Side-chain changes in a minibinder against YbeY

The target is the endoribonuclease YbeY from Alphaproteobacteria, possibly one domain of it. The site combines acidic residues in and beside its strands with nonpolar side chains from helix, strand and loop.

Target sequence: MIEIEVEDDAWSGALPEVEAVVSRAASAALGTIKGDIVILLTDDETVRDINARFRDRDRPTNVLSFPAAESAFPHLGDLTLAYGVCAREAVEQGKTLSDHLSHLTVHGVLHLLGRDHEDDAEAEEMEAEERSILASLGVADPYTTDDLPPGDA

The starting binder has 72 residues: PPYYFNLVNRFLRVMRRARRRAERGEGAELTEEDRRELRRILEELRAMMRENPDEDSEFLRELYREVAERLR

Computed backbone of the complex, before any changes:
């Protein structure tokens, strides 16, 4: 089950179908895997506070992934997305907010499922998986020479 | 990232939505949904402390106390 909580009205203001976009992207990334995910659509200040508390970083990032412990099954984990960072990145990269958000959601879900990009081989494998999922959603390949990688949990 | 980050993030989310309700004049009390989530967080904390008794134990015990205080 995909639960979406919108904490910042800017998301709905910029993209009225934001919950449908995120739900479709997360479901596509899950595929047939059973489990529950909570996705929080929030503001930059909230993400900055989270980063400062957990990562000793006093700045926002686009997406944070919080995997759940095995004992929390069927809960797989939580994603948290910062509106301002995501919106600015979409403009900078020449993407719609919908397409950028779809990419970040897929990326975050793959992290909750245990994917990683610590080295080049893992990064290439994860990127290939992301491209395949996003193609099924009609979203253009996010990994061109001009794209910046999504934030990490 | 450490699995307890998930629990802290969920706790902070409950506290944020409670604060927002209070700011809108809707009352300061936790909803039953909020209380169910905090109870889940406590259960997960207990399980985590049992499985890893030496790892971050002071932090986890303090988090447990903090969450439990909000349920009162």
């Amino acid at each position: 089950m995909i639960e979406i909580e919108v904490e910042d009205d800017a998301w709905s203001g910029a993209l009225p179908e934001v919950e449908a976009v995120v739900s479709r992207a997360a479901s596509a990334a899950l595929g047939t895997i059973k489990g529950d995910i909570v996705i929080l659509l929030t503001d930059d200040e909230t993400v900055r506070d989270i980063n400062a508390r957990f990562r000793d970083r006093d700045r926002p990032t686009n997406v944070l992934s919080f995997p759940a412990a095995e004992s929390a099954f069927p809960h797989l984990g939580d994603l948290t997305l910062a509106y301002g960072v995501c919106a600015r990145e979409a403009v900078e990269q020449g993407k719609t907010l919908s397409d950028h958000l779809s990419h970040l959601t897929v990326h975050g879900v793959l992290h909750l499922l245990g994917r990683d990009h610590e080295d080049d081989a893992e990064a290439e494998e994860m990127e290939a998986e992301e491209r395949s999922i996003l193609a099924s959603l009609g979203v253009a390949d996010p990994y061109t020479t001009d794209d910046l990688p999504p934030g990490d949990a | 990232p450490p699995y307890y980050f998930n629990l802290v993030n969920r706790f902070l989310r409950v506290m944020r939505r409670a604060r927002r309700r209070a700011e809108r004049g809707e009352g300061a009390e936790l909803t039953e949904e909020d209380r169910r989530e905090l109870r889940r967080i406590l259960e997960e904390l207990r399980a985590m402390m049992r499985e890893n008794p030496d790892e971050d134990s002071e932090f986890l015990r303090e988090l447990y106390r903090e969450v439990a205080e909000r349920l009162r």

Binder helix 1 makes most of the contacts. Its early turns lie against target Phe54 and Phe66, while arginines further along face target Glu5, Glu7 and Asp78. All structures and effects here come from computation, not experiment. Each mutant carries one change to the binder, made on the best design so far and compared with it.

The first mutant, p.Arg16His, replaces a helix 1 arginine that forms a salt bridge with target Glu7 and touches Thr46. It ranks worse. No reliable bound structure emerges, but histidine, shorter and mostly uncharged, is probably a poor partner for the glutamate.

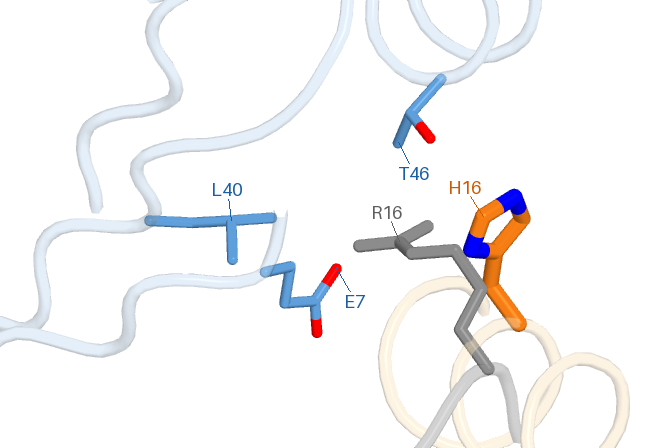
Binder change p.Arg16His, with the old side chain gray, the new one orange, and target Glu7, Leu40 and Thr46 blue. In every panel, a dashed line is a polar contact in that particular model; some don't hold up in repeat predictions, and the text doesn't count them.

In p.Arg10Leu, the helix 1 arginine resting against target Asp78 becomes leucine. Predicted binding is greatly reduced. The binder cannot be placed with confidence, perhaps because a nonpolar side chain offers nothing to the nearby carboxylate.

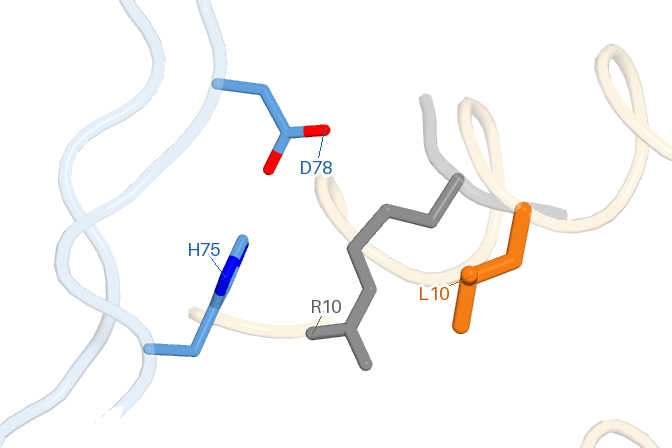
The p.Arg10Leu change beside target His75 and Asp78.

Its neighbor Asn9 touches target Phe66, and p.Asn9Val puts valine there. This is predicted to be beneficial and is carried forward. Val9 keeps the contact, and binder Arg20 gains a salt bridge to target Glu5. A hydrocarbon side chain likely suits the aromatic ring better than a polar amide, which is costly to take out of water.

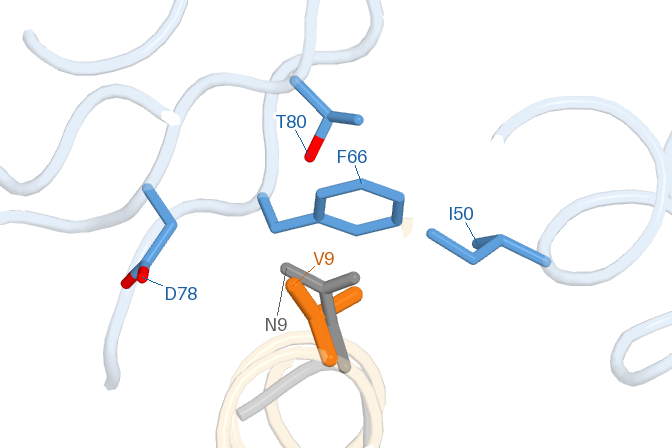
The p.Asn9Val change among target Ile50, Phe66, Asp78 and Thr80.

Further along helix 1, p.Arg17Tyr replaces an arginine paired with target Glu5. The mutant ranks far worse. Its bound arrangement is uncertain, but neutral tyrosine cannot form a salt bridge, which may explain the loss.

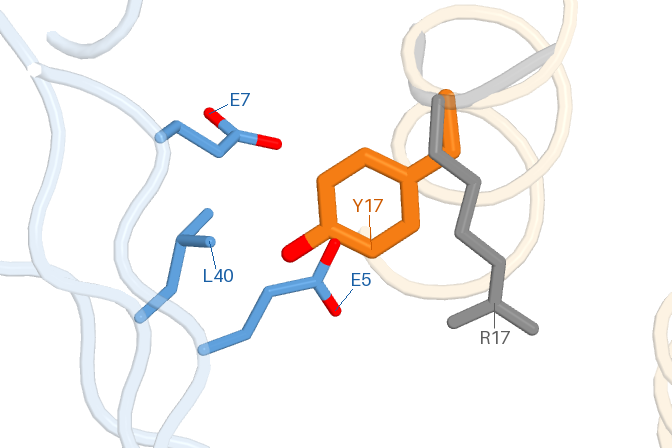
The p.Arg17Tyr mutant laid onto the earlier design's pose, with target Glu5, Glu7 and Leu40.

With p.Val9Ala, the newly adopted valine against target Phe66 is trimmed to a methyl group. The change is predicted to be harmful. Ala9 still reaches the ring, so the position seems to need some bulk as well as nonpolar character.

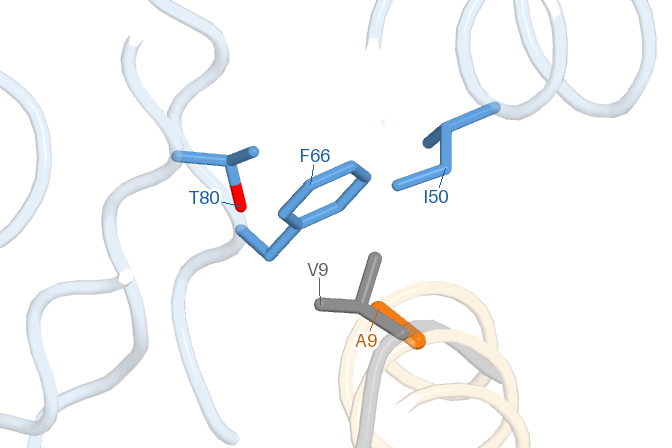
The p.Val9Ala change near target Ile50, Phe66 and Thr80.

The change p.Phe5Leu alters an early helix 1 residue that lies against target Phe54 and Phe66. Predicted binding is improved, and Leu5 joins Val9 in the best design so far. Leucine touches both rings, and binder Val9 now also meets target Ile50. The smaller side chain may let the helix settle more snugly.

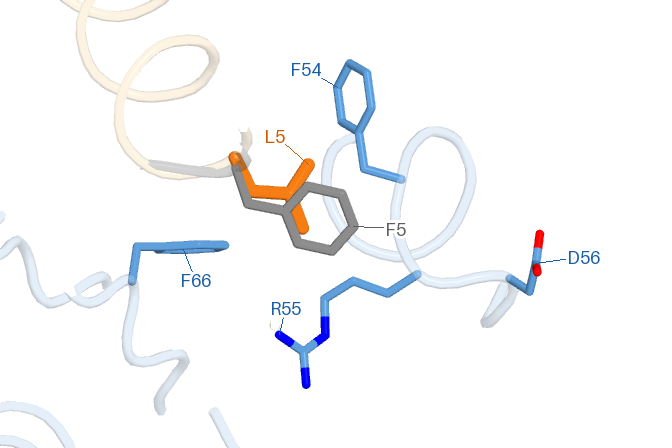
The p.Phe5Leu change with target Phe54, Arg55, Asp56 and Phe66.

Binder Arg10, still against target Asp78, becomes a large aromatic residue in p.Arg10Trp. This is predicted to be severely damaging. As with leucine, no dependable complex is obtained, suggesting that neither bulk nor hydrophobic surface can stand in for arginine beside the aspartate.

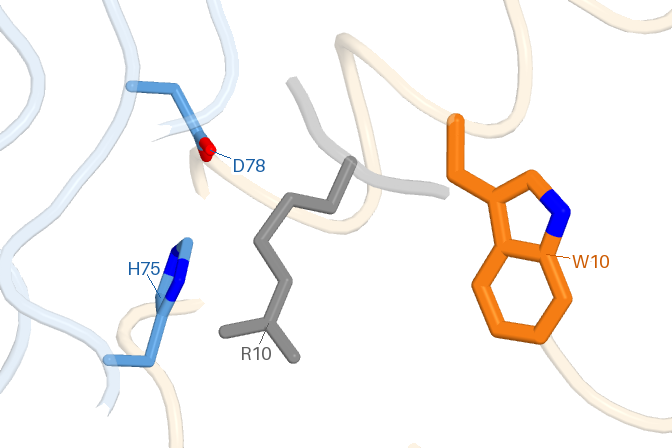
The p.Arg10Trp change beside target His75 and Asp78.

In p.Arg16Lys, another basic residue replaces the arginine contacting target Glu7 and Thr46. Predicted binding is reduced. Lys16 keeps the salt bridge and hydrogen-bonds to Thr46, but binder Arg20 loses its own bridge to Glu7. Charge alone appears insufficient, and arginine's reach and broad tip may help organize this cluster.

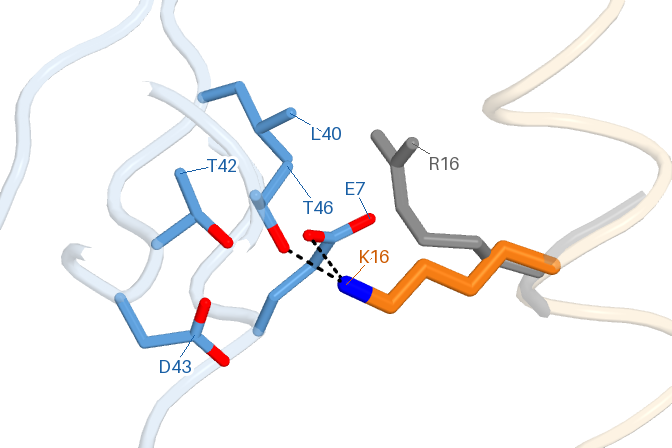
The p.Arg16Lys change with target Glu7, Leu40, Thr42, Asp43 and Thr46.

At the binder's amino terminus, p.Pro1Gly removes a proline touching target Pro67 and Ala153. The change is predicted to be neutral and is not kept. Gly1 has no lasting contact, while binder Arg17 gains packing against target Glu5. The proline's contacts probably contribute little.

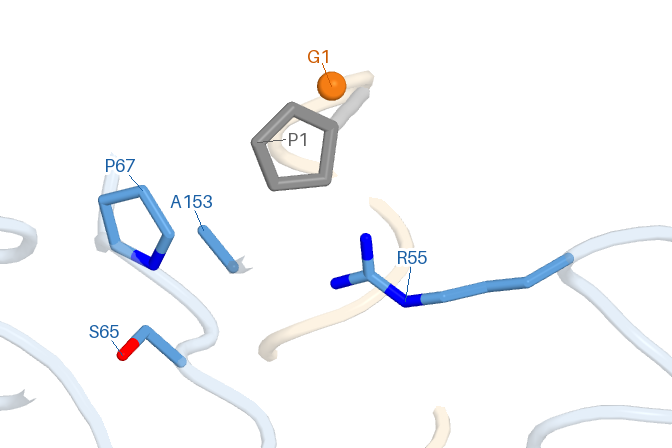
The p.Pro1Gly change with target Arg55, Ser65, Pro67 and Ala153.

On helix 2, p.Ala47Val enlarges a residue that has no consistent contact with the target. This mutant ranks better, so Val47 is retained alongside Leu5 and Val9. The valine only grazes target Ser71, and the contacts do not explain the gain.

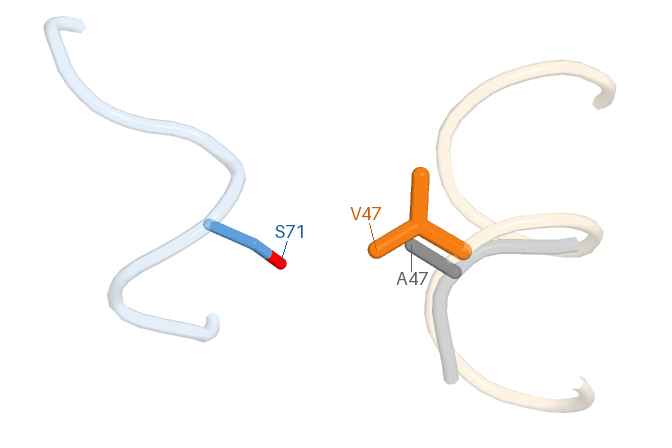
The p.Ala47Val change near target Ser71.

Back on helix 1, Val8 leans on target Phe54, and p.Val8Trp makes it much larger. The change is predicted to be deleterious. Trp8 reaches target Ile50 and Arg53 as well as Phe54, but among other shifts, binder Val9 loses target Ile50 and binder Arg13 trades target Leu40 for Val38. The big ring may gain its contacts at its neighbors' expense.

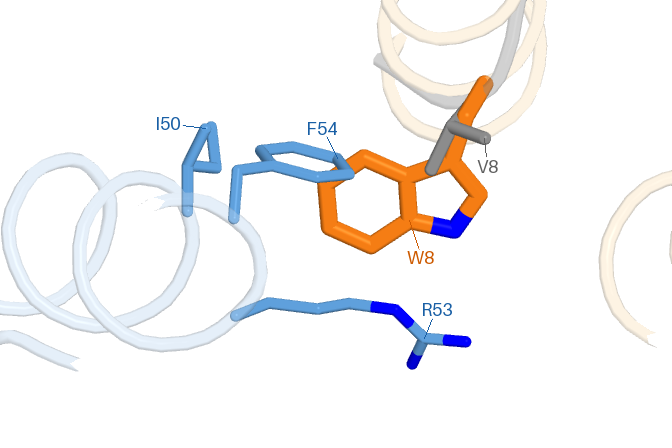
The p.Val8Trp change with target Ile50, Arg53 and Phe54.

The change p.Gly27Ser falls in a binder loop that lies clear of the target. Predicted binding is essentially unchanged, and glycine stays. Serine finds no partner either, presumably being too distant to matter.

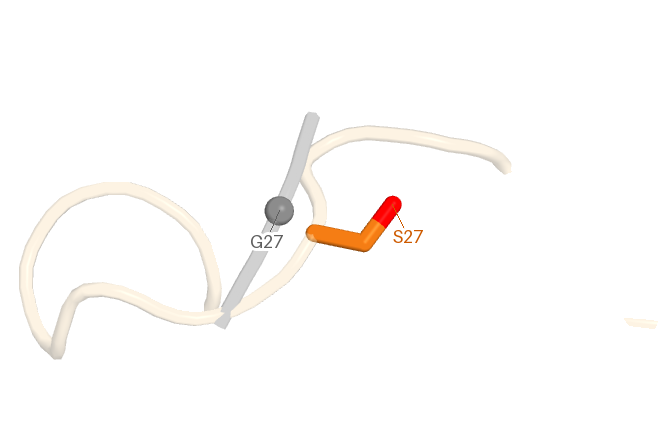
The p.Gly27Ser change, with no target residue close enough to draw.

In p.Leu12Tyr, the residue replaced is a helix 1 leucine that just brushes target Arg53. Tyrosine is predicted to be tolerated, without advantage, and is not adopted. It hydrogen-bonds to Arg53 and lies against both that residue and target Phe54. The cost of ordering and dehydrating these side chains may cancel the benefit.

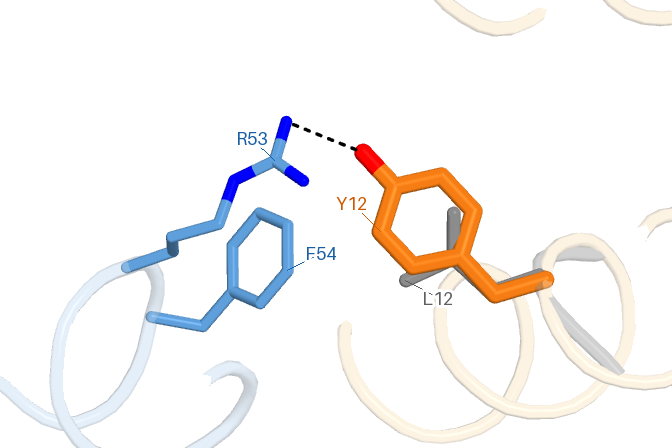
The p.Leu12Tyr change beside target Arg53 and Phe54.

With p.Val8Ser, the binder valine on target Phe54 becomes small and polar. The mutant ranks worse. Ser8 still touches the ring, but nearby contacts rearrange, with binder Val9 moving from target Ile50 to Phe54 and binder Leu12 picking up Ile50. Taken with the tryptophan result, this suggests that position 8 needs a modestly sized nonpolar group.

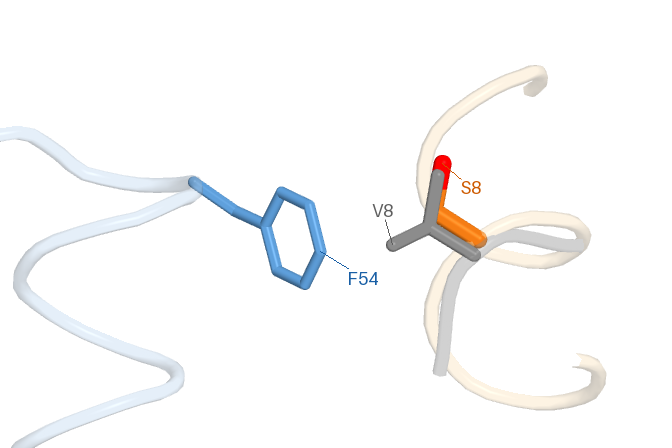
The p.Val8Ser change beside target Phe54.

The change p.Arg16Glu reverses the charge of the binder residue contacting target Glu7 and Thr46. It is predicted to be very harmful. The modelled placement is unreliable, though repulsion between the new carboxylate and Glu7 is a plausible cause.

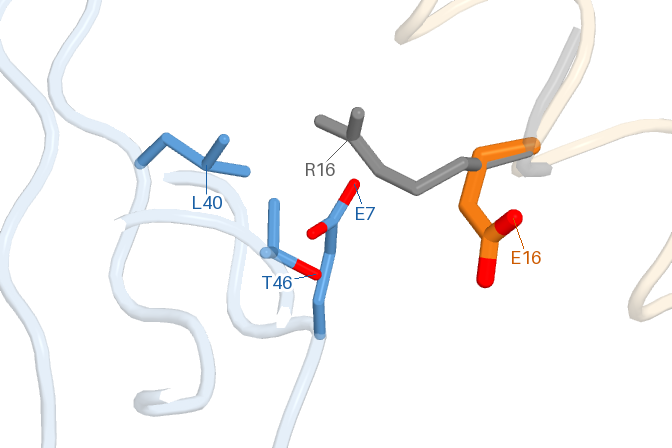
The p.Arg16Glu mutant laid onto the earlier design's pose, with target Glu7, Leu40 and Thr46.

The same arginine, bridging to target Glu7 and touching Thr46, becomes aromatic in p.Arg16Tyr. Predicted binding is sharply reduced. Tyr16 keeps the Thr46 contact but loses Glu7 entirely, which points to the glutamate as the more important partner.

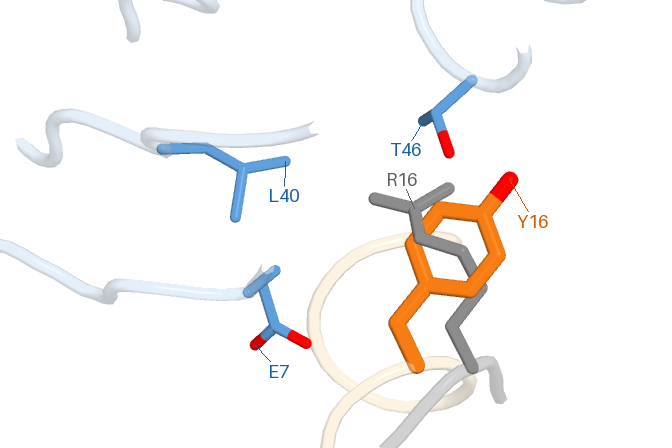
The p.Arg16Tyr change with target Glu7, Leu40 and Thr46.

On helix 3, p.Arg70Ala removes an arginine with no stable target contact. This is predicted to be harmless but no better, and is not kept. Ala70 also sits away from the target, and although binder Arg16 loses its packing on target Thr46, its salt bridge remains. Positive charge seems to count mainly where it faces the site.

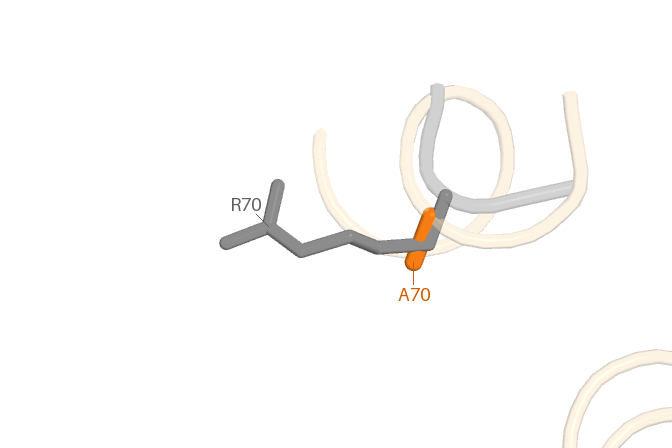
The p.Arg70Ala change, with no target residue near enough to show.

The best design overall is p.Phe5Leu/p.Asn9Val/p.Ala47Val. It ranks far better than the starting binder, and its interface is predicted with confidence.

Its sequence: PPYYLNLVVRFLRVMRRARRRAERGEGAELTEEDRRELRRILEELRVMMRENPDEDSEFLRELYREVAERLR

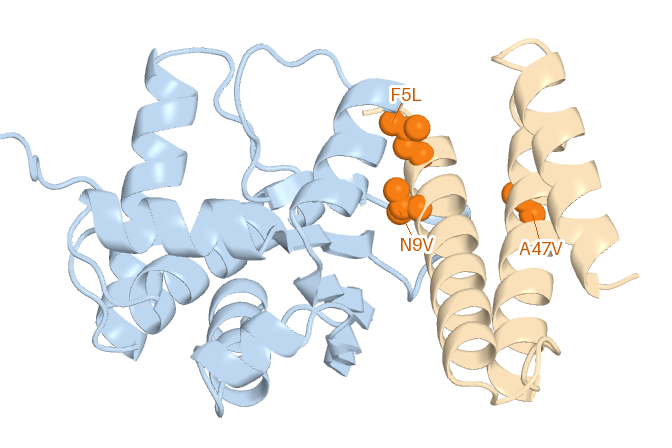
The whole final complex, with the target pale blue, the binder pale orange, and the side chains that differ from the start as orange spheres.

The predictions favor a helix that is nonpolar where it meets target Ile50, Phe54 and Phe66. Medium-sized aliphatic side chains do best among those tried: leucine over phenylalanine at binder position 5, valine over tryptophan or serine at 8, and valine over asparagine or alanine at 9. Valine is also favored at 47, for unclear reasons.

Against the acidic patch, the predictions favor binder Arg10 beside target Asp78, Arg16 paired with target Glu7, and Arg17 paired with target Glu5. Binder Arg13 and Arg20 add salt bridges to this patch, Asn6 hydrogen-bonds to target Asp78 and the Phe66 backbone, and Tyr3 covers target Pro67 to Ala69, but these were never varied, so their importance is only inferred. The changes to avoid are replacing Arg10, Arg16 or Arg17, even with lysine at 16, and making position 8 bulky or polar. Extra contacts alone are no assurance of better predicted binding.